# A nanobody against a PepSY domain-containing protein, substitution by substitution

The target is a PepSY domain-containing protein from Marinobacterium, and the sequence shown may be only one domain of it. The binder is a nanobody. Residues are numbered sequentially along each chain.

Target sequence: MKTLLTSLLLSTAVIASPAFAGDKCDVPKDEWQSEQAFRDAVAAKGWEIKKFKIDDGCYEIYGYDEKDRRVEAYFDPKSFDIVKMELED

Starting binder sequence: QVQLVESGGGLVQAGGSLRLACIASGRTSSIRISAWFRQAPGKEREFVAAIRVSRGSTYYGESVKGRFTISRDNAKNTVYLQMNRLKPEDTAVYFCAALAATGSYSDPYGYRWFWGQGTQVTVSS

A model of the two together, with the target as the first chain:
């Protein structure tokens, strides 16, 4: 006679990260890579930064892309993926 | 297509200087950015410096800022990396790179990085 223990998997709700509602990026601040790492990564993609700021929880830049086009772009501060990008004529 | 050939690598004592050169050939008029990268044994390739052809603007990685200078001689299709106050941590294979037109039928307006073969720089203590 074998006793079978029925495992009840309790799914605990994962508490949402502290990102603010409406931000373009919702990465917790302790997971952000440094601004210098970001600038190096952007330069390695062939982009030039003219203005840098932090906005909507993202790294935001104005500058030139790899094709020398004027751009405004928002980057995830952990992955450095482009979240939003706009060309300026 | 663009072909890149590096020169000027070698062995140098800590605190010394070296000047690397990279000569471009082929469709060099399509080059928009010239750059240097480096790779130490067991590490990922690291960005070192870049110069944009159209404006001459430069960017340097944090570990080399103030010690290295990138420059370009357009008449010779040559890009230089002046390396001063060298440290053992600068030991790596240095790669010249150019962001230039692909020349591909499937991507006729695309740009990509073209790479040289690399030149060894060794900094002894």
């Amino acid at each position: 006679m074998k006793t079978l223990l029925t495992s009840l998997l309790l799914s605990t709700a994962v508490i949402a990260s502290p990102a603010f509602a409406g931000d373009k990026c919702d990465v917790p601040k302790d997971e952000w890579q440094s601004e210098q790492a970001f600038r190096d990564a952007v330069a390695a993609k062939g982009w030039e930064i003219k203005k840098f700021k932090i906005d909507d929880g993202c790294y935001e830049i104005y500058g030139y892309d790899e094709k020398d086009r004027r751009v405004e772009a928002y980057f995830d501060p952990k992955s450095f993926d482009i979240v939003k990008m706009e060309l300026e004529d | 297509q663009v072909q890149l050939v590096e020169s000027g690598g070698g062995l140098v004592q800590a605190g010394g200087s070296l000047r690397l050169a990279c000569i471009a050939s082929g469709r060099t008029s399509s080059i928009r950015i010239s750059a240097w990268f480096r790779q130490a044994p067991g590490k990922e390739r690291e960005f070192v410096a870049a110069i944009r052809v159209s404006r001459g603007s430069t960017y340097y990685g944090e570990s080399v800022k103030g010690r290295f200078t990138i420059s370009r001689d357009n008449a010779k299709n040559t890009v230089y990396l002046q390396m001063n106050r060298l440290k053992p941590e600068d030991t790596a294979v240095y790669f010249c790179a150019a962001l230039a037109a692909t020349g591909s039928y499937s991507d006729p307006y695309g740009y990509r990085w073209f790479w040289g073969q690399g030149t060894q720089v060794t900094v002894s203590s």

Every structure here is a computer model, and every binding outcome is a prediction scored from such models, not a measurement.

## Trial 1

R52 sits in the binder's CDR2. Its side chain forms salt bridges with the target's E48 and D68 and hydrogen bonds to the backbone of the target's G46 and D65. What's the predicted binding outcome of R52T?

A large reduction, by prediction, so the starting sequence remains the parent sequence. The model finds no reliable placement for T52, so its new contacts can't be read. A likely reason is lost charge: threonine is short and neutral, and cannot form a salt bridge with either acid.

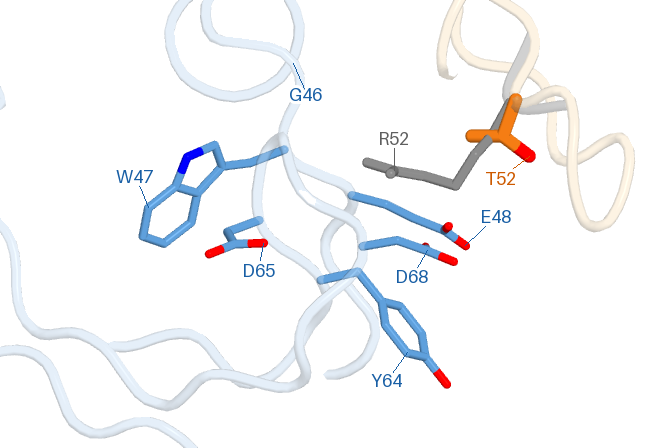
Close-up of R52T laid onto the earlier design's pose, with the old side chain gray, the new one orange and the target's residues, including G46, E48, D65 and D68, blue. Here and below, any dashes link polar atoms that lie close in one sampled model; a bond that most other predictions lack is treated as absent in the text.

## Trial 2

W113 lies in CDR3, where its side chain hydrogen-bonds to the backbone of the target's A44. How is the W113N variant predicted to stack up against the parent sequence on binding?

Behind it, the prediction says, and the substitution is not kept. N113 has no dependable position in the model. Asparagine is polar and could in principle still hydrogen-bond, so the likelier loss is tryptophan's large aromatic surface beside a small alanine.

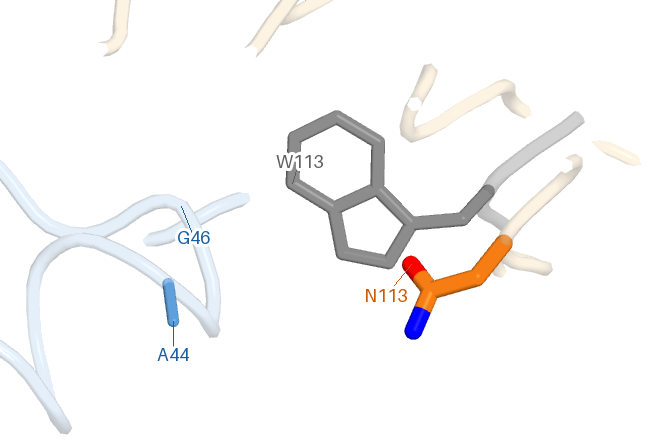
Close-up of W113N, with the target's A44 and G46.

## Trial 3

L99, also in CDR3, rests against the target's E66. The substitution L99I keeps the side chain greasy and the same size, but moves its branch point closer to the backbone. Does the L99I variant represent a predicted improvement in binding to the target?

Yes, a predicted improvement, and I99 is carried forward into the parent sequence. I99 still rests on E66. Elsewhere, the binder's I33 now also leans on E66, and R52 gains a hydrogen bond to the backbone of the target's Y64. These gains may contribute, though the contact at position 99 itself hardly changes and doesn't explain the result.

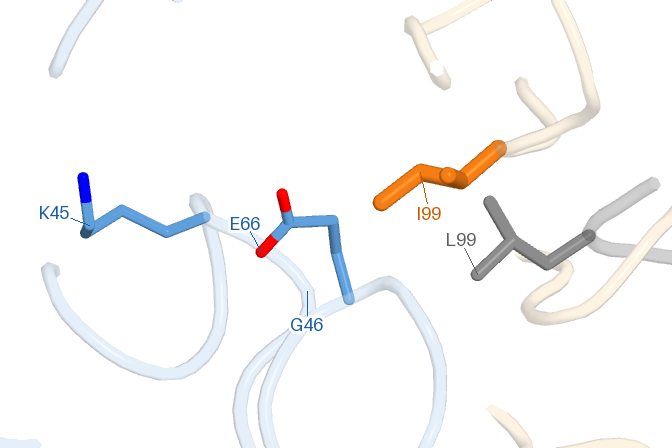
Close-up of L99I, with the target's K45, G46 and E66.

## Trial 4

In this parent sequence, R52 in CDR2 bridges to the target's E48 and D68 and hydrogen-bonds to the backbone of G46, Y64 and D65. Could you be kind and say whether, after R52H, the binder is predicted to attach to the target better than before?

No, it is predicted to attach much less well, and R52 stays. The model offers no trustworthy pose for H52. Histidine is shorter than arginine and mostly uncharged at neutral pH, so it probably makes a poorer partner for two acids.

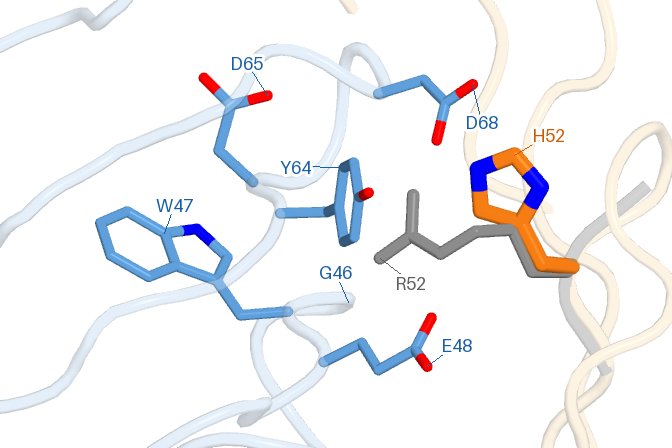
Close-up of R52H laid onto the earlier design's pose, with the target's G46, E48, Y64, D65 and D68.

## Trial 5

Two substitutions arrive together: R32A in CDR1 and R52S in CDR2. R32 makes only slight contact with the target's E66, while R52 holds the same salt bridges and backbone hydrogen bonds as in the previous trial. Sort R32A with R52S into one of three predicted bins: stronger binder, weaker binder, or no change.

Weaker binder, by a wide predicted margin; neither substitution is kept. Neither A32 nor S52 settles into a believable position. Two positive charges vanish opposite an acidic part of the target, which probably hurts, but the pair was tried only together and the damage can't be divided between them.

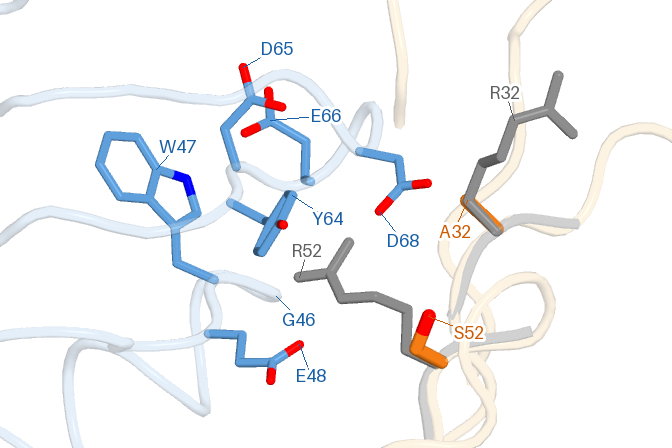
Close-up of R52S and R32A laid onto the earlier design's pose, with target residues including E48, D65, E66 and D68.

## Trial 6

R52T returns, this time in a parent sequence that carries I99. R52 still bridges to the target's E48 and D68, and still hydrogen-bonds to the backbone of G46, Y64 and D65. Good or bad for predicted binding: R52T?

Bad, and strongly so by prediction; the parent sequence is unchanged. Once more T52 has no reliable pose. The result matches that of the same substitution beside L99, so I99 does not rescue it. The loss of charge facing E48 and D68 remains the likely reason.

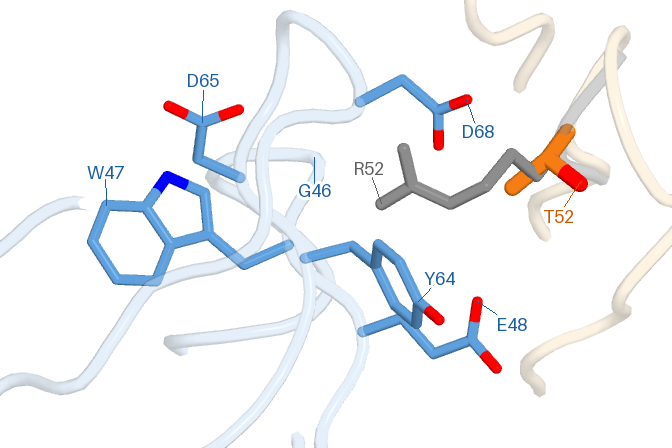
Close-up of R52T laid onto the earlier design's pose, with the target's G46, E48, Y64, D65 and D68.

## Trial 7

In the present model, W113 of CDR3 lightly brushes the target's A44, K45 and G46. The substitution W113V swaps it for a small greasy residue. What's the predicted binding outcome of W113V?

A large predicted reduction, and W113 is retained. V113 cannot be placed with confidence. Valine is nonpolar like much of tryptophan, but far smaller and not aromatic. Since polar asparagine was also predicted to be worse here, the shared fault is probably the missing bulk of the ring system.

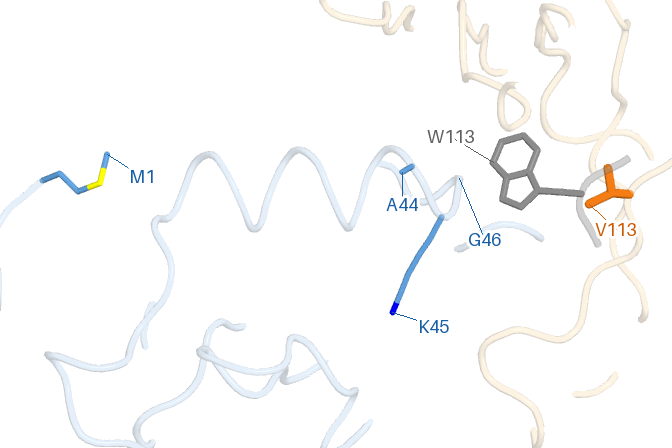
Close-up of W113V, with the target's M1, A44, K45 and G46.

## Trial 8

S57 in CDR2 hydrogen-bonds to the target's E48. Glycine has no side chain to do the same. How is the S57G variant predicted to stack up against the parent sequence on binding?

Behind it, according to the prediction, so S57 stays. G57 keeps no lasting contact with the target. The simplest inference is that the lost hydroxyl group, and with it the hydrogen bond to E48, carries the cost.

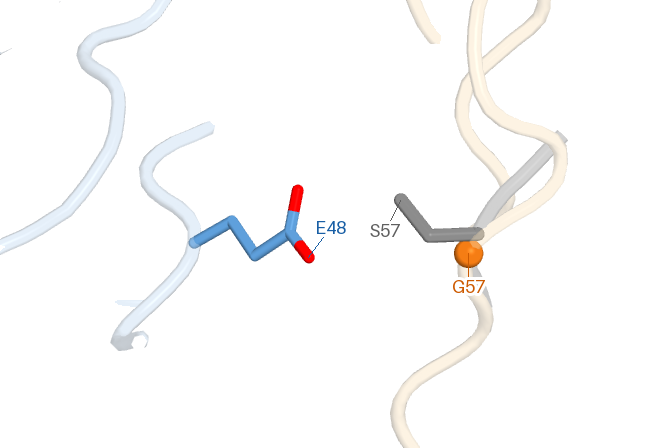
Close-up of S57G, with the target's E48.

## Trial 9

Another pair comes together: R32N in CDR1 and S54H in CDR2. R32 makes only a glancing contact with the target's E66, while S54 hydrogen-bonds to the target's D68. Does the variant with R32N and S54H represent a predicted improvement in binding to the target?

Yes, a predicted improvement, and both substitutions enter the parent sequence. N32 now hydrogen-bonds to the backbone of E66, whereas H54 merely grazes D68. The new hydrogen bond may outweigh the one lost at position 54, but this trial alone cannot assign the credit.

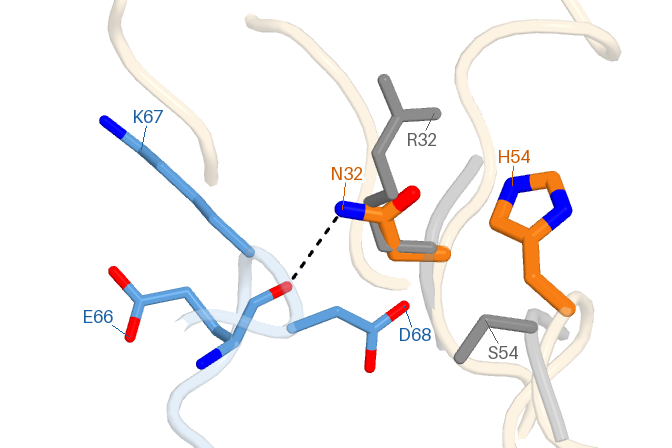
Close-up of R32N and S54H, with the target's E66, K67 and D68.

## Trial 10

R55 of CDR2 forms a salt bridge with the target's E48, and both hydrogen-bonds to and rests on Y64. It also touches D68 and lies near K50, a target residue of like charge. Could you be kind and say whether, after R55I, the binder is predicted to attach to the target better than before?

No, it is predicted to attach less well, and R55 is kept. I55 has only faint contact with Y64 and D68. Isoleucine escapes the repulsion from K50, but it cannot pair with E48, and that loss probably matters more.

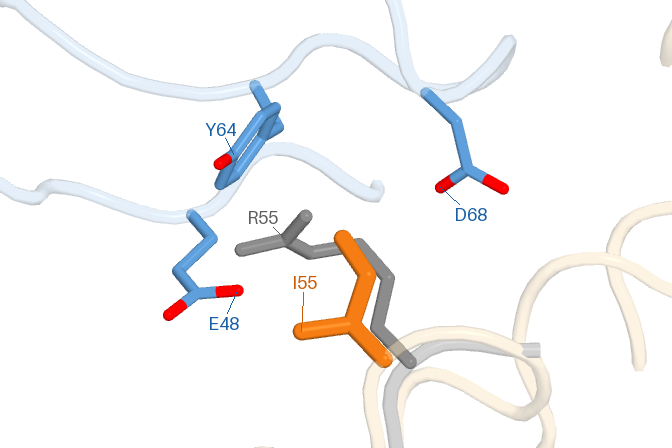
Close-up of R55I, with the target's E48, Y64 and D68.

## Trial 11

I33 in CDR1 nestles against the target's G46 and E66. I33V trims the side chain by one carbon while keeping it greasy. Sort I33V into one of three predicted bins: stronger binder, weaker binder, or no change.

Stronger binder, with a large predicted gain, so V33 joins the parent sequence. V33 itself touches G46 only lightly, while the binder's I99 now rests on G46 as well. The smaller valine may make room for that, but these modest changes don't account for the size of the gain.

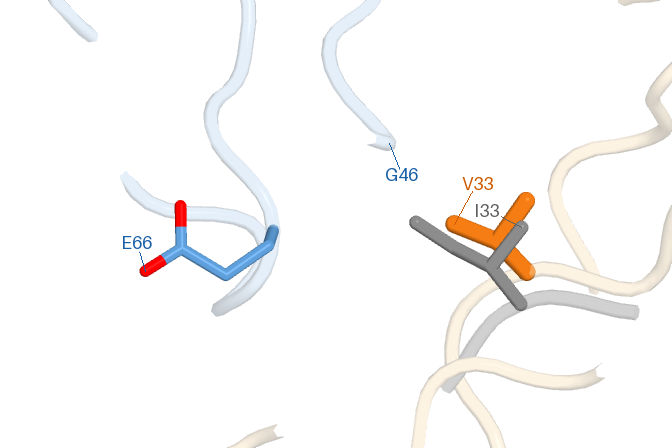
Close-up of I33V, with the target's G46 and E66.

## Trial 12

N32 in CDR1 hydrogen-bonds to the backbone of the target's E66. N32R restores the original arginine while H54 and V33 stay in place. Good or bad for predicted binding: N32R?

Bad, the prediction says, and N32 remains. R32 just skims E66, K67 and D68. The lost hydrogen bond is the likely reason. Because only position 32 changes, this trial also isolates a predicted benefit of asparagine over arginine there, at least in this background.

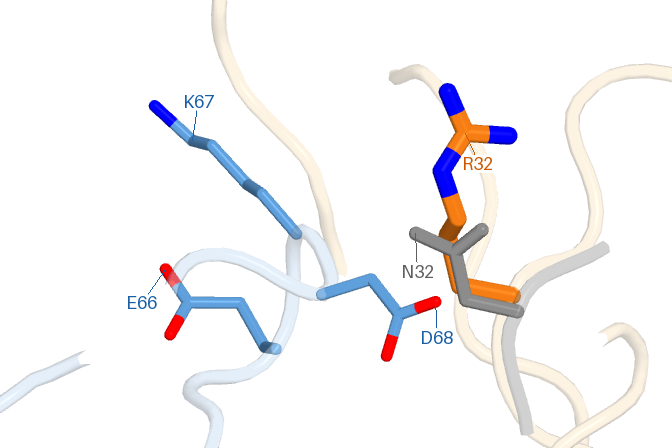
Close-up of N32R, with the target's E66, K67 and D68.

## Trial 13

R52H is tried again, now alongside N32, V33, H54 and I99. R52 still forms salt bridges with the target's E48 and D68, rests on E48, and hydrogen-bonds to the backbone of G46 and D65. What's the predicted binding outcome of R52H?

An improvement, by prediction, and H52 is carried into the parent sequence. H52 rests on E48, but the salt bridges and hydrogen bonds of R52 are gone, as is I99's contact with G46. The contacts don't explain this gain. The same substitution was predicted to be harmful beside R32, I33 and S54, so its effect seems to depend on its neighbors, though no trial shows which one matters.

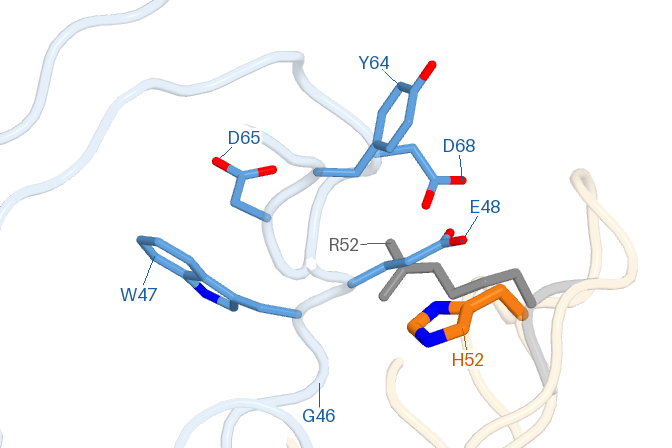
Close-up of R52H, with the target's G46, W47, E48, Y64, D65 and D68.

## Trial 14

R55 in CDR2 now forms salt bridges with both E48 and D68 of the target, and lies against Y64. R55V replaces it with a short, uncharged side chain. How is the R55V variant predicted to stack up against the parent sequence on binding?

Far behind it, by prediction, and R55 stays. V55 gets no dependable pose. As with isoleucine at this position, a greasy side chain cannot pair with the acids, which is the probable cause.

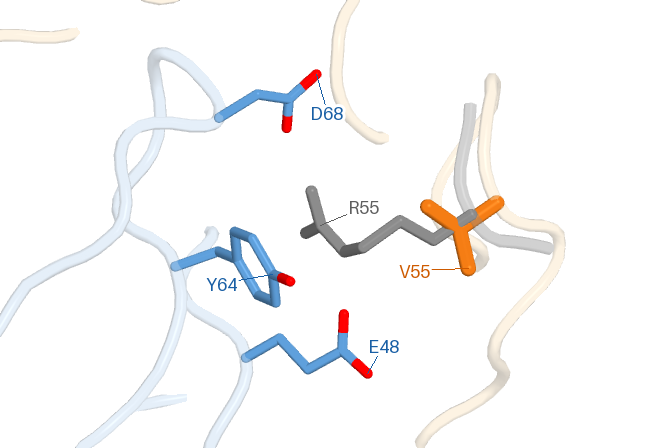
Close-up of R55V laid onto the earlier design's pose, with the target's E48, Y64 and D68.

## Trial 15

R55K keeps the positive charge at the position where R55 bridges to the target's E48 and D68 and lies against Y64. Does the R55K variant represent a predicted improvement in binding to the target?

No, a large predicted regression, and the substitution is dropped. The model cannot place K55 reliably. Charge alone is evidently not enough in these predictions. Arginine's broader charged group can form more hydrogen bonds than lysine's single amine, which may be why it suits two acids better.

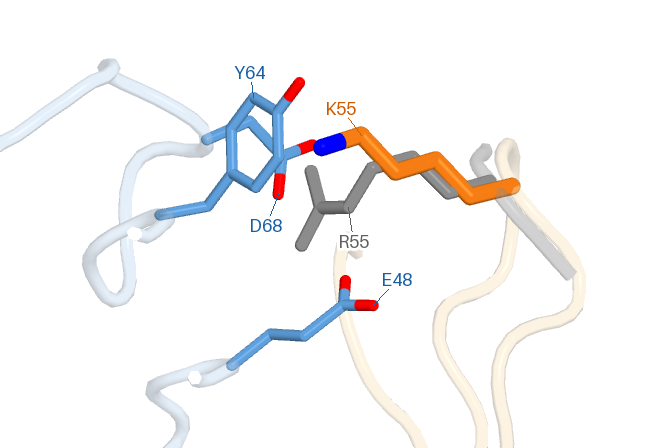
Close-up of R55K laid onto the earlier design's pose, with the target's E48, Y64 and D68.

## Trial 16

G110 in CDR3 makes slight contact with the target's K67. G110H puts a sizeable ring where there was no side chain at all. Could you be kind and say whether, after G110H, the binder is predicted to attach to the target better than before?

No, it is predicted to attach much less well, and G110 is retained. H110 finds no convincing position. The added bulk may not fit beside K67, though without a trustworthy pose this remains a guess.

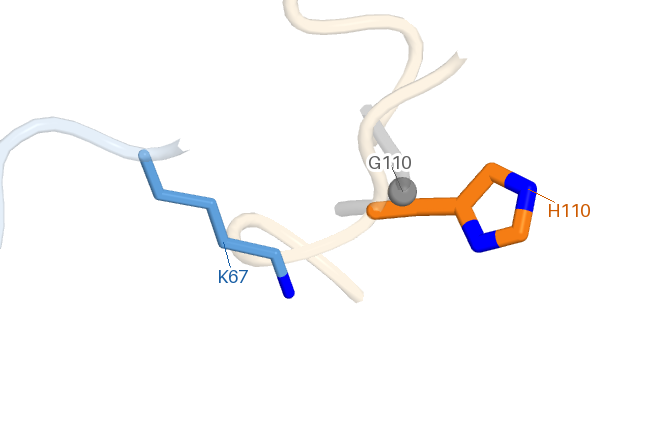
Close-up of G110H laid onto the earlier design's pose, with the target's K67.

## Trial 17

S57 in CDR2 still hydrogen-bonds to the target's E48. S57L replaces its small hydroxyl-bearing side chain with a larger, greasy one. Sort S57L into one of three predicted bins: stronger binder, weaker binder, or no change.

Weaker binder, by a large predicted margin, so S57 stays. L57 has no pose worth trusting. Like glycine, leucine cannot make serine's hydrogen bond, and it also sets a nonpolar group beside a charged one.

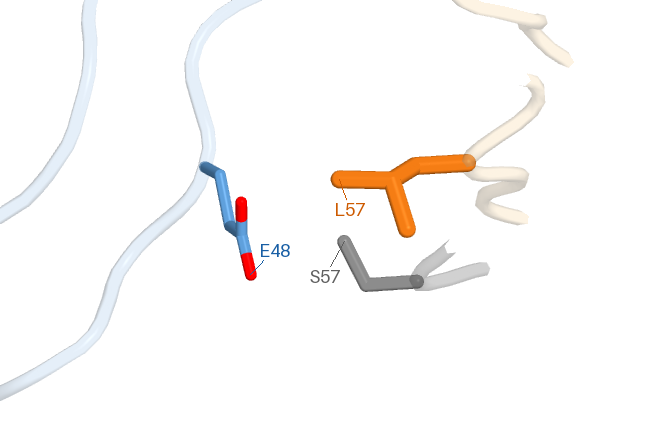
Close-up of S57L, with the target's E48.

## Which sequence comes out on top?

The overall best is the parent sequence left by trial 13, carrying N32, V33, H52, H54 and I99. It is predicted to bind far better than the starting sequence, and its modelled interface is confident.

Final binder sequence: QVQLVESGGGLVQAGGSLRLACIASGRTSSINVSAWFRQAPGKEREFVAAIHVHRGSTYYGESVKGRFTISRDNAKNTVYLQMNRLKPEDTAVYFCAAIAATGSYSDPYGYRWFWGQGTQVTVSS

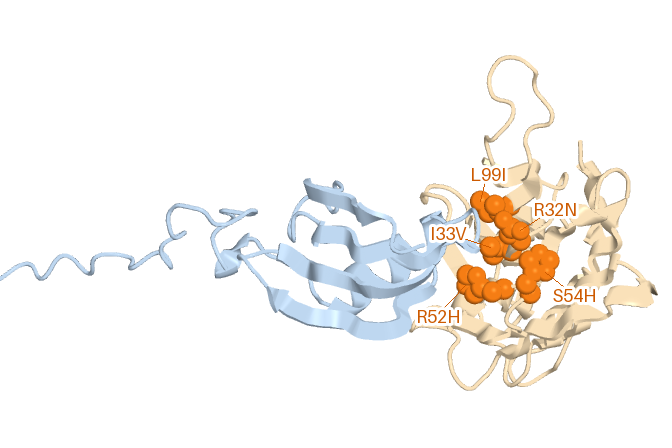
The whole final complex, with the target pale blue, the binder pale orange, and the side chains that differ from the start shown as orange spheres.

## What does this target want from a binder?

The predictions favor answering its acidic stretch with precise polar contacts. At position 55 they favor arginine, which pairs with the target's E48 and D68 and lies on Y64; isoleucine, valine and even lysine all fall short. At position 57 they favor serine, small and able to hydrogen-bond to E48, over glycine or leucine. At position 32 they favor asparagine, which reaches the backbone of E66, over arginine.

Near the target's A44 and G46, they favor a large aromatic side chain: W113 outperforms both asparagine and valine. Close by, small adjustments to greasy side chains pay off, with valine favored at 33 and isoleucine at 99, though the contacts only partly show why. At position 110, glycine is favored over bulky histidine.

Position 52 calls for caution. Threonine and histidine are predicted to be harmful in the earlier backgrounds, as is serine when paired with R32A, yet histidine is favored once N32, V33 and H54 are present. It is worth retesting a position after its neighbors change. The separate effect of H54 remains unknown, since it arrived together with N32.

Y59 was never varied, but it hydrogen-bonds to the target's Q36 and D40 in the final model, so keeping it is the cautious choice. Above all, the predictions advise against removing R55's charge, S57's hydroxyl or W113's bulk.